Shaping a nanobody against phosphoglucosamine mutase

The surface this nanobody covers is formed mainly by two helices of phosphoglucosamine mutase from Thermosulfurimonas dismutans. One helix presents a row of acidic side chains, the other mixes charged and polar groups, and hydrophobic residues lie among them.

Target sequence: MSVPQVLKNVKVKVKKPLDEIEGLSEKVRSIKEMLGDKGRILVRPSGTEPKYRVMVEGEDRGFIEELAEEVADFIKQRLC

Starting nanobody sequence: QVQLVETGGGLVQAGGSLRLSCAASGRTSNIVVMAWFRQAPGTEREFVALILRRGYTRYADSVKGRFVISRDNDKNMAYLQMNSLKSEDTAIYYCGARLLDDTNFDVDNRFIAYWGQGTQVTVSS

This is the structural model for those sequences.
């Protein structure tokens, strides 16, 4: 019953609340649309470390891997 | 703003091959998806194949095993190698693209936001 899941840990220089990362919410919405009803994306900060966790799940591992990497790279561009 | 131009269409006999090219220009660095769709007279535009920036591909069942999509990120090109062509492959073939942060997209066509003008492929028996 499990679906494939990809998890990326993104180290950053400065940690911000998610709603203060310019453009992130639009990016996440775009990814949700590409995933459709059968996939999920979650972006969460780590509790104590300056990093973010990006989780993407869906039926196609190759597809979700590419999407996870796109979001991870976006976060790096904004916060590194 | 991305512009897409297709080339390589034409007339070919059934069983033959064609290679379509799509050249992207403009703000090409953000293109995450390049795709081919097709439309025959009296039908809706139909998905053919897509390719993501890092090489992930997906194909419509009707072309799987016969068509191969590829892309050259440095040249901002996508290609569709069409083999073992059948009369039902006759259509106008459109190149499409989606940027990572694109907000102007077509939900019914796998969220493609930019389209080329199309190139005619005609397969004769």
């Amino acid at each position: 019953m499990s679906v494939p899941q990809v998890l990326k840990n993104v180290k950053v220089k400065v940690k911000k609340p998610l709603d203060e990362i310019e453009g992130l919410s639009e990016k996440v919405r775009s990814i949700k649309e590409m995933l459709g009803d059968k996939g999920r994306i979650l972006v969460r900060p780590s509790g104590t470390e300056p990093k973010y966790r990006v989780m993407v799940e869906g039926e196609d591992r190759g597809f979700i891997e590419e999407l996870a990497e796109e979001v991870a790279d976006f976060i790096k561009q904004r916060l590194c | 703003q991305v512009q897409l131009v297709e080339t390589g269409g034409g007339l070919v006999q059934a069983g033959g091959s064609l290679r379509l090219s799509c050249a992207a220009s403009g703000r090409t660095s953000n293109i995450v998806v390049m795709a081919w769709f097709r439309q025959a007279p009296g039908t809706e535009r139909e998905f053919v194949a897509l390719i993501l920036r890092r090489g992930y591909t997906r194909y419509a069942d009707s072309v799987k095993g016969r068509f191969v999509i590829s892309r050259d990120n440095d040249k901002n090109m996508a290609y569709l190698q069409m083999n073992s062509l059948k009369s039902e492959d006759t259509a106008i073939y459109y190149c499409g693209a989606r940027l990572l942060d694109d907000t102007n997209f077509d939900v019914d066509n796998r969220f493609i936001a930019y389209w080329g003008q199309g190139t005619q492929v005609t397969v004769s028996s």

Numbering runs sequentially along each chain and follows no antibody scheme. All structures and outcomes here come from computed predictions of the interface, not from measured affinities.

At the start, the binder's CDR2 loop lies along target D60, F63, E66, E70 and their neighbours, CDR1 touches target E70, and CDR3 reaches target K27, S30, E33 and M34. Each round makes one or more replacements in the baseline, the best design so far.

1. D102E lengthens an acidic CDR3 residue that only grazes target S30. The modelled interface improves greatly, and E102 enters the baseline. Its backbone hydrogen-bonds to S30, while binder R110 gains contacts with target E33 and M34, and a backbone bond to target E66 passes from binder G55 to R53. Since the new bond at 102 uses the main chain, the benefit may come from how the loop settles.

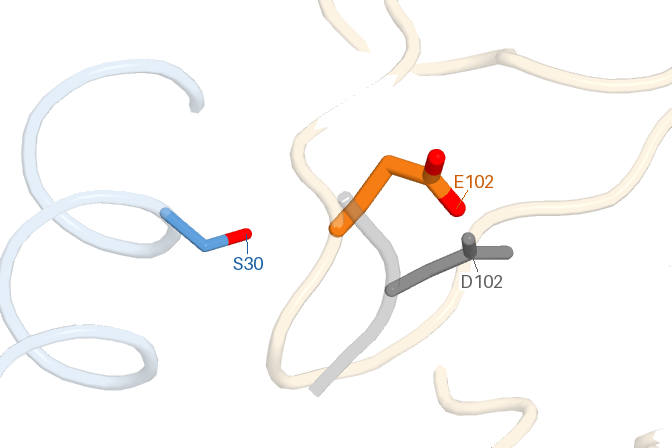
D102E beside target S30, with the old side chain in gray, the new one in orange and the target in blue. Dashes in these pictures mark polar contacts in a single prediction; the text follows the consensus of the predictions, so the two can differ.

2. R53S and R110L remove two arginines. In CDR2, R53 forms a salt bridge with target E70 and a backbone bond to E66; in CDR3, R110 lies against target E33, M34 and G36, bonding to the backbone of the first two. Predicted affinity falls steeply, and the baseline stands. No reliable pose emerges. Lost polar contacts are a plausible cause, but neither replacement is tested alone.

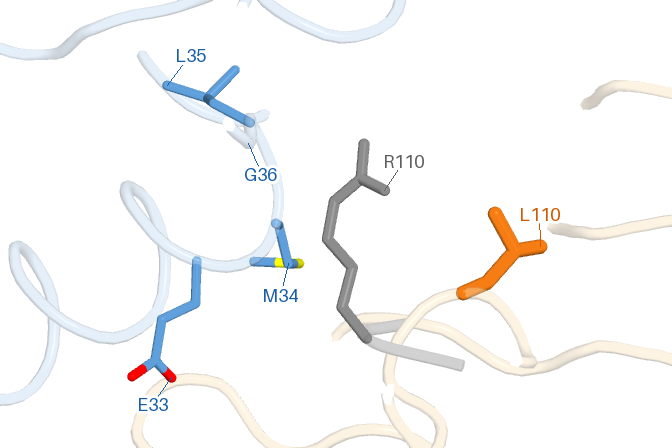
R110L overlaid on the earlier pose, near target E33, M34, L35 and G36.

3. L52P, L99A and R110L come together. L52 in CDR2 rests on target F63 and E66, L99 in CDR3 scarcely reaches target S30, and R110 contacts target E33, M34 and G36. The variant is a far poorer predicted binder and is dropped. Its placement is uncertain. Proline may distort CDR2, although R110L, shared with the previous round, could also be responsible.

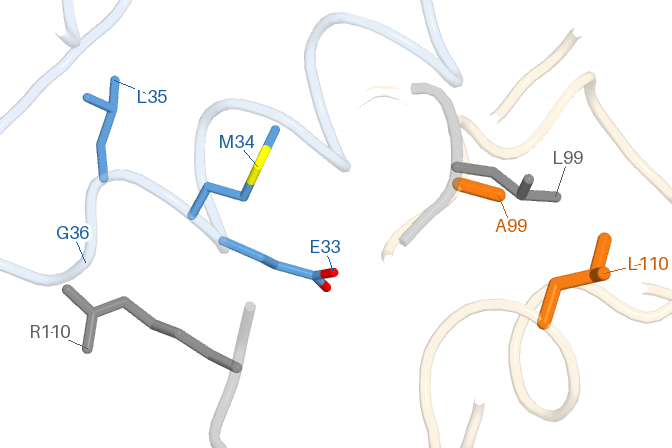
R110L and L99A overlaid on the earlier pose, with target E33, M34, L35 and G36.

4. R58T, E102D and F111Q alter CDR2 and CDR3. R58 pairs with target D60, the E102 backbone bonds to target S30, and F111 lies on target M34 and F63. The combination is computed to be strongly unfavorable and is not kept. There is no dependable pose to inspect, but giving up a salt bridge and aromatic packing while undoing the first round offers several possible causes.

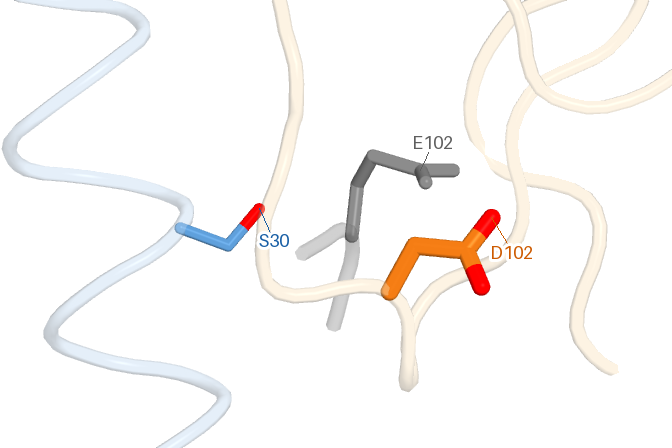
E102D next to target S30.

5. V32Y enlarges a CDR1 residue that touches target E70. Y56E replaces a CDR2 ring that lies over target D60, G62 and F63 and hydrogen-bonds to D60. The modelled interface deteriorates severely, so the baseline is unchanged. The binder finds no convincing position. Glutamate may be repelled by target D60 and E66, and tyrosine may be too bulky at 32.

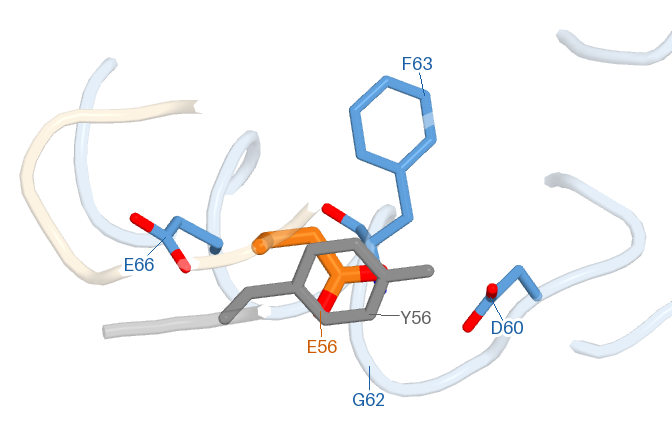
Y56E among target D60, G62, F63 and E66.

6. L52A, R58K and F111L each trim a side chain. L52 contacts target F63 and E66, R58 makes the salt bridge to target D60, and F111 covers target M34 and F63. Together they are expected to reduce affinity sharply, and none is carried forward. With no trustworthy pose, thinner hydrophobic packing around F63 is only an inference, and the lysine's own effect is unknown.

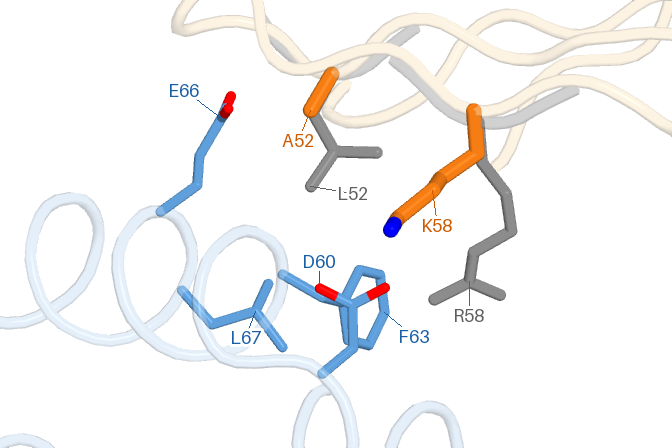
L52A and R58K overlaid on the earlier pose, with target D60, F63, E66 and L67.

7. L100S changes a CDR3 leucine that spans both helices, touching target K27, I31 and E70 while its backbone bonds to S30. Predicted affinity falls a long way, and leucine stays. The variant cannot be placed with confidence. This single replacement shows that the side chain matters, probably because serine is too small and polar to fill the same space.

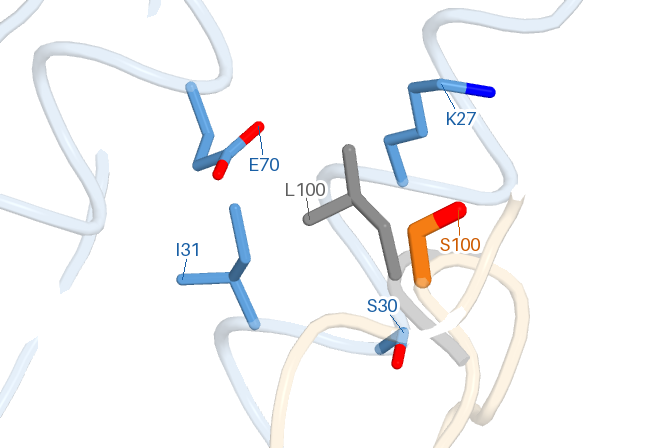
L100S overlaid on the earlier pose, among target K27, S30, I31 and E70.

8. V32T swaps a methyl group for a hydroxyl where CDR1 rests on target E70. Predicted affinity is essentially unchanged, and the baseline keeps valine. T32 still touches E70, but the pose shifts: binder R53 and R54 lose their salt bridges to E70, while R53 gains one to target D73. Threonine has much the same shape as valine, and the gains and losses appear to cancel.

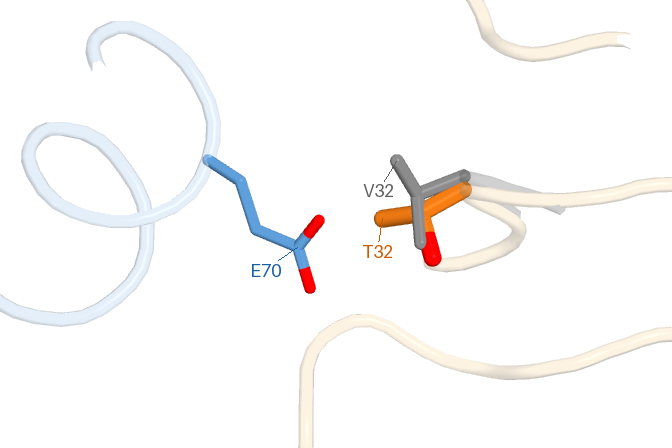
V32T beside target E70, with the old binder overlaid on the new pose.

9. L100Y puts an aromatic ring in place of the CDR3 leucine that meets target K27, I31 and E70. This is computed to be highly unfavorable, and leucine again stays. No well-defined complex results. With both serine and tyrosine faring badly, the site seems to suit a medium-sized aliphatic side chain.

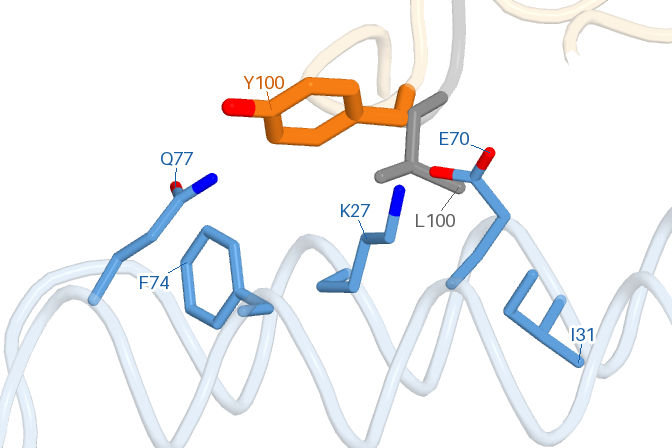
L100Y with target K27, I31, E70, F74 and Q77.

10. Y56S removes the CDR2 ring from target D60, G62 and F63, at a residue whose backbone bonds to target E66. The result is a better predicted binder and becomes the baseline. S56 keeps that bond and adds hydrogen bonds to E66 and the G62 backbone. The pose shifts, bringing binder V33 onto target M34 and binder L50 onto M34 and F63, while binder R53 and R54 give up their salt bridges to target E70. A small hydroxyl side chain probably lets the loop sit closer to the helix.

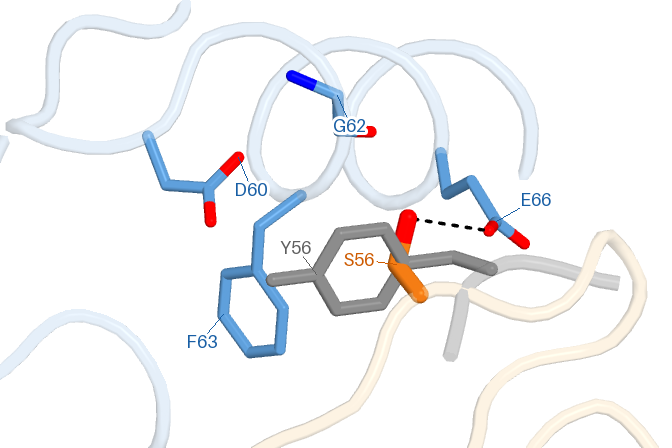
Y56S among target D60, G62, F63 and E66.

11. V32T returns, accompanied by R54K. V32 touches target E70, and R54 in CDR2 has a backbone bond to target E66 and a salt bridge to E69. Predicted affinity rises, and both replacements are carried forward. T32 now hydrogen-bonds to E70, while K54 preserves the arginine's polar contacts. The shifted pose may let the hydroxyl make a bond it lacks in round 8, although a contribution from lysine cannot be excluded.

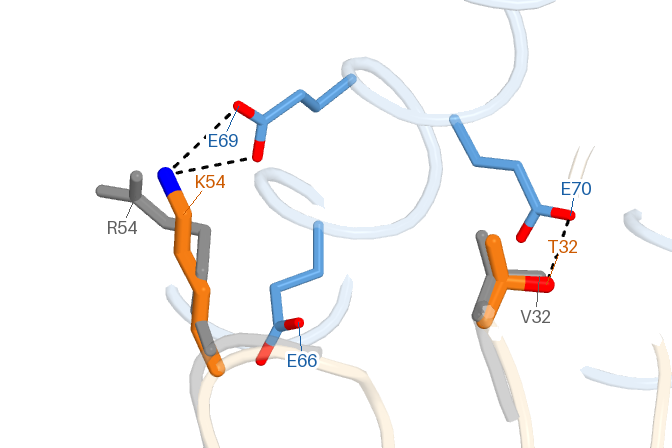
R54K and V32T facing target E66, E69 and E70.

12. G55L and R58N both lie in CDR2. The G55 backbone bonds to target E66, and R58 now bonds to the backbone of target M34 and leans on F63. The modelled interface deteriorates markedly, and the pair is discarded. L55 hardly reaches E66, and N58 keeps F63 but loses the M34 bond. The turn may need glycine's flexibility, or asparagine may be too short.

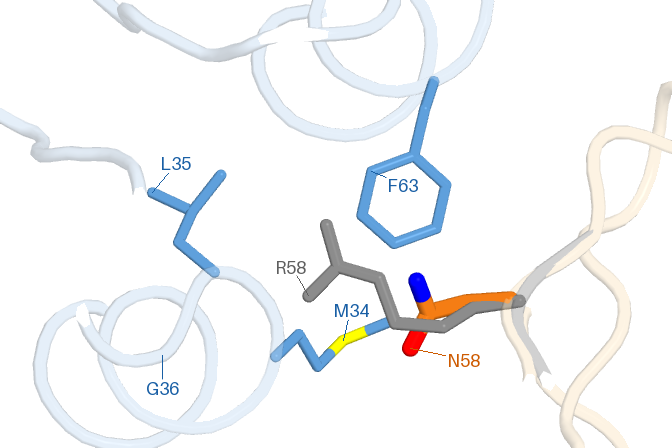
R58N near target M34, L35, G36 and F63.

13. S56D places a carboxylate where the CDR2 serine touches target F63 and hydrogen-bonds to E66 and the G62 backbone. The replacement is expected to reduce affinity greatly, so serine remains. No credible pose is found. Aspartate cannot donate hydrogen bonds as a hydroxyl does and is probably repelled by E66, which also fits the glutamate of round 5.

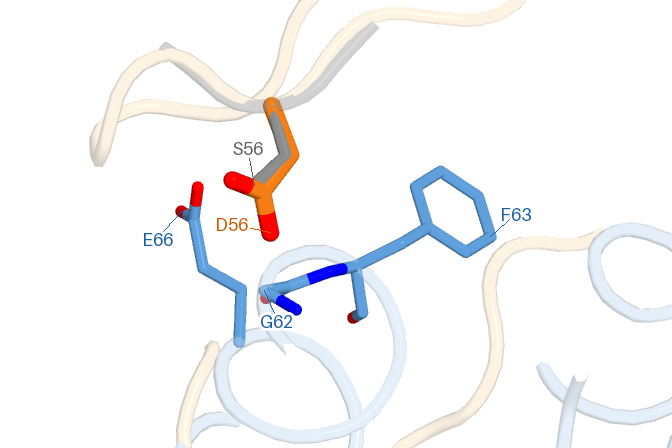
S56D overlaid on the earlier pose, beside target G62, F63 and E66.

14. G55D changes the CDR2 glycine bonded to target E66, and D101P changes a CDR3 residue in faint contact with target F74, Q77 and R78. This is a much poorer predicted binder, and the baseline holds. Neither new residue keeps a stable contact, the pose moves, and binder T32 loses target E70. An acid near E66 or a proline-stiffened CDR3 could each explain the disruption.

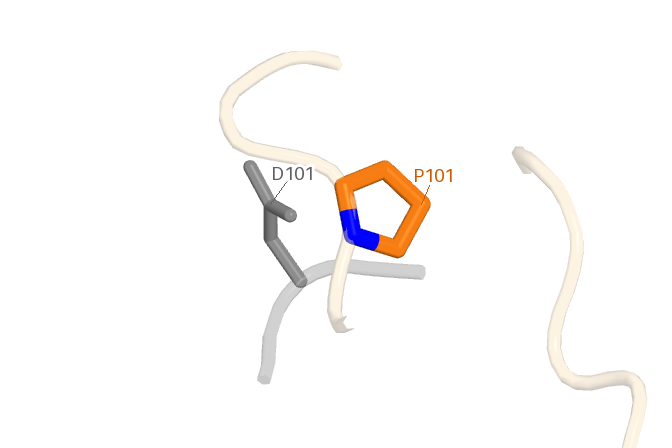
D101P with the old binder overlaid on the new pose and no target residue close enough to draw.

15. R58M, D101W and T103H are made together. R58 contacts target F63 and the M34 backbone; in CDR3, D101 skims target F74, Q77 and R78, and T103 sits on target G23 and F74. Predicted affinity falls, and none is kept. W101 gains packing on Q77, and both its backbone and H103 bond to R78, but M58 loses the M34 bond and binder G55 loses its bond to target E66. Gains at the edge apparently fail to offset losses nearer the centre.

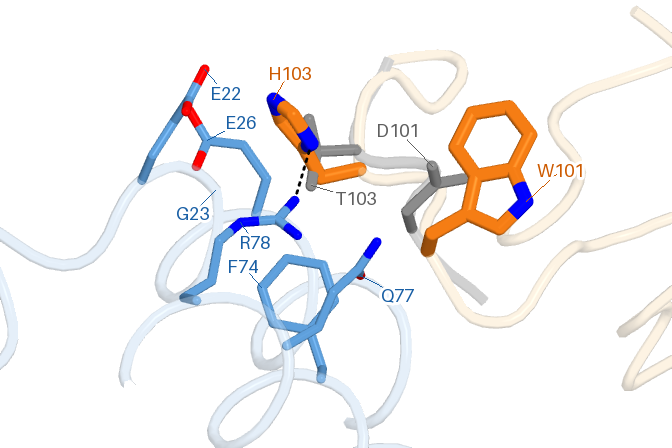
T103H and D101W with target E22, G23, E26, F74, Q77 and R78.

16. K54R, R58K and E102D all preserve charge. K54 pairs with target E69, R58 bonds to the backbone of target M34, and the E102 backbone now bonds to target K27. The modelled interface improves, and all three enter the baseline. R54 and D102 keep their predecessors' contacts, while K58 bonds to the backbones of both target M34 and L35. That makes lysine a plausible source of the gain, though it is not isolated. The glutamate from round 1 seems dispensable in this pose.

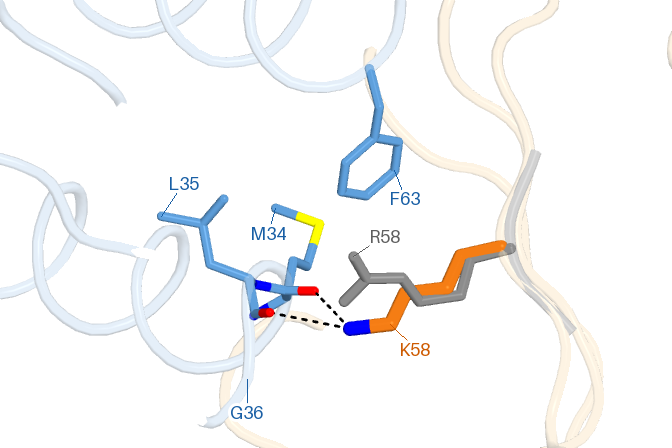
R58K near target M34, L35, G36 and F63.

17. T32F and S56D replace two hydroxyl residues, T32 bonded to target E70 and S56 to target G62 and E66. The pair is computed to be very unfavorable, leaving the baseline in place. The binder has no reliable placement. S56D alone is highly damaging in round 13, so little can be concluded about phenylalanine at 32.

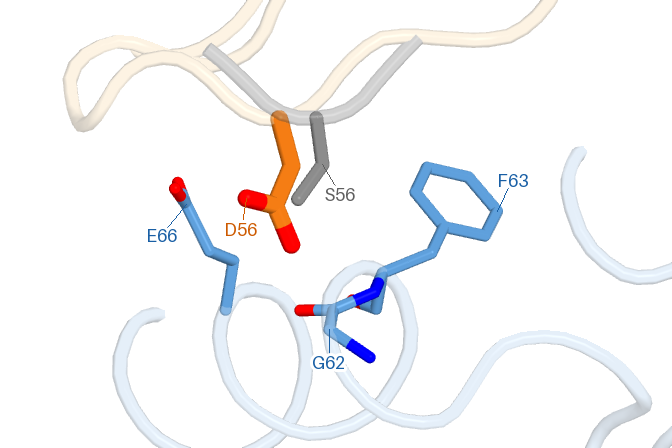
S56D beside target G62, F63 and E66.

18. T103K, R110Y and F111Y all lie in CDR3. T103 touches target G23 and F74, R110 sits against the like-charged target R29, and F111 covers target S30, E33 and M34. Predicted affinity falls sharply, and the variant is set aside. K103 forms a salt bridge with target E22 and Y110 engages E33, but K103 leaves G23 and F74, and Y111 leaves E33 and M34. Binder K58 and D102 also lose their bonds to target L35 and K27, respectively. Lost packing and bonds may outweigh the improved charge pairing.

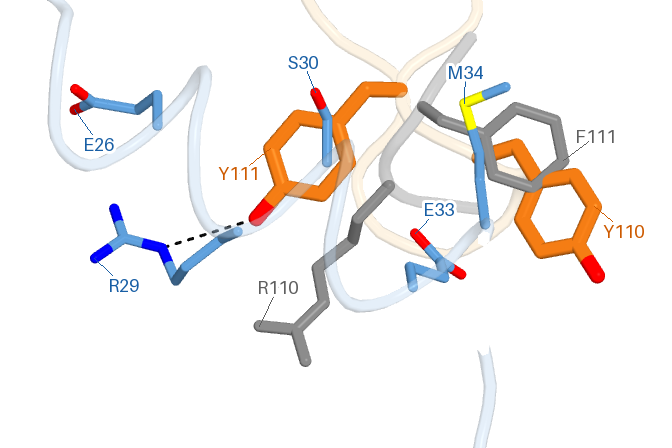
F111Y and R110Y with target E26, R29, S30, E33 and M34.

19. L52N and T103N introduce amides where L52 in CDR2 nestles against target F63, E66 and L67, and T103 in CDR3 meets target G23 and F74. The modelled interface deteriorates greatly, and the baseline is retained. The pose is too uncertain to interpret. A polar group against F63 and L67 is a likely cost, consistent with rounds 3 and 6, although L52 is never replaced alone.

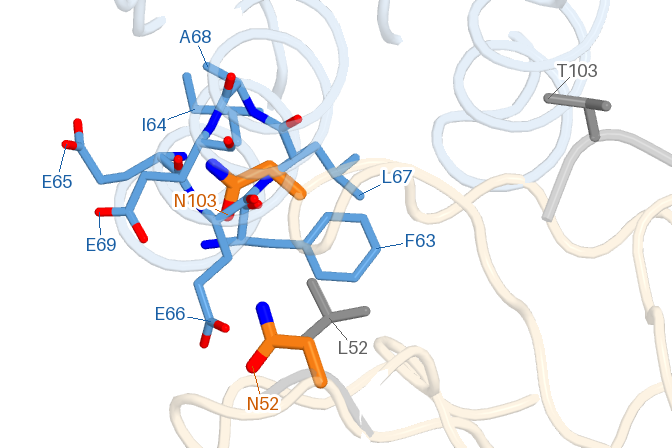
L52N and T103N overlaid on the earlier pose, with target residues F63 through E69.

The best design overall is the baseline from round 16: QVQLVETGGGLVQAGGSLRLSCAASGRTSNITVMAWFRQAPGTEREFVALILRRGSTKYADSVKGRFVISRDNDKNMAYLQMNSLKSEDTAIYYCGARLLDDTNFDVDNRFIAYWGQGTQVTVSS

It is a far better predicted binder than the start, and its interface is modelled with confidence. Because positions 54 and 102 return to their original residues, it differs only by V32T, Y56S and R58K.

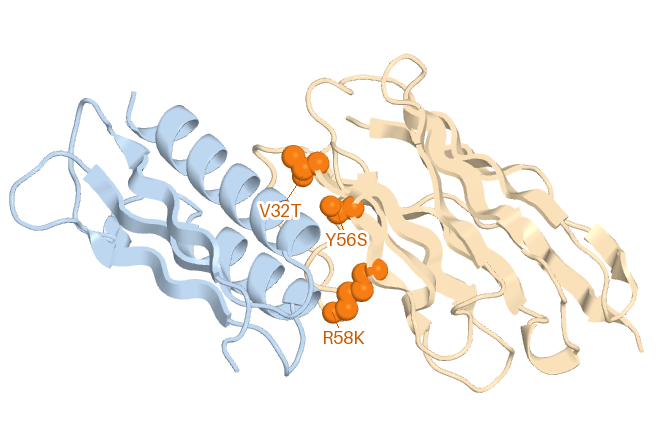
The final complex, with the target in pale blue, the binder in pale orange and the side chains changed by V32T, Y56S and R58K as orange spheres.

Along the target's acidic helix, the predictions favor hydrogen-bond donors and positive charge. The backbone of binder residues 53 to 56 gathers around target E66, with glycine at 55 and a small hydroxyl side chain, serine, at 56. Binder R53 and R54 pair with target D73 and E69, while binder T32 and R98 engage target E70. At binder position 58, a long basic side chain reaches the backbone at the end of the other helix, around target M34 and L35.

The predictions also favor keeping the hydrophobic contacts: binder V33 and F111 on target M34, L50 and L52 around target F63, and L100 and T103 beside target F74. The clearest things to avoid, each shown by a single replacement, are aspartate at binder position 56 and either a small polar or a large aromatic residue at 100. Combined replacements suggest, less firmly, preserving binder L52, G55 and F111, and not trading central contacts for new ones at the rim.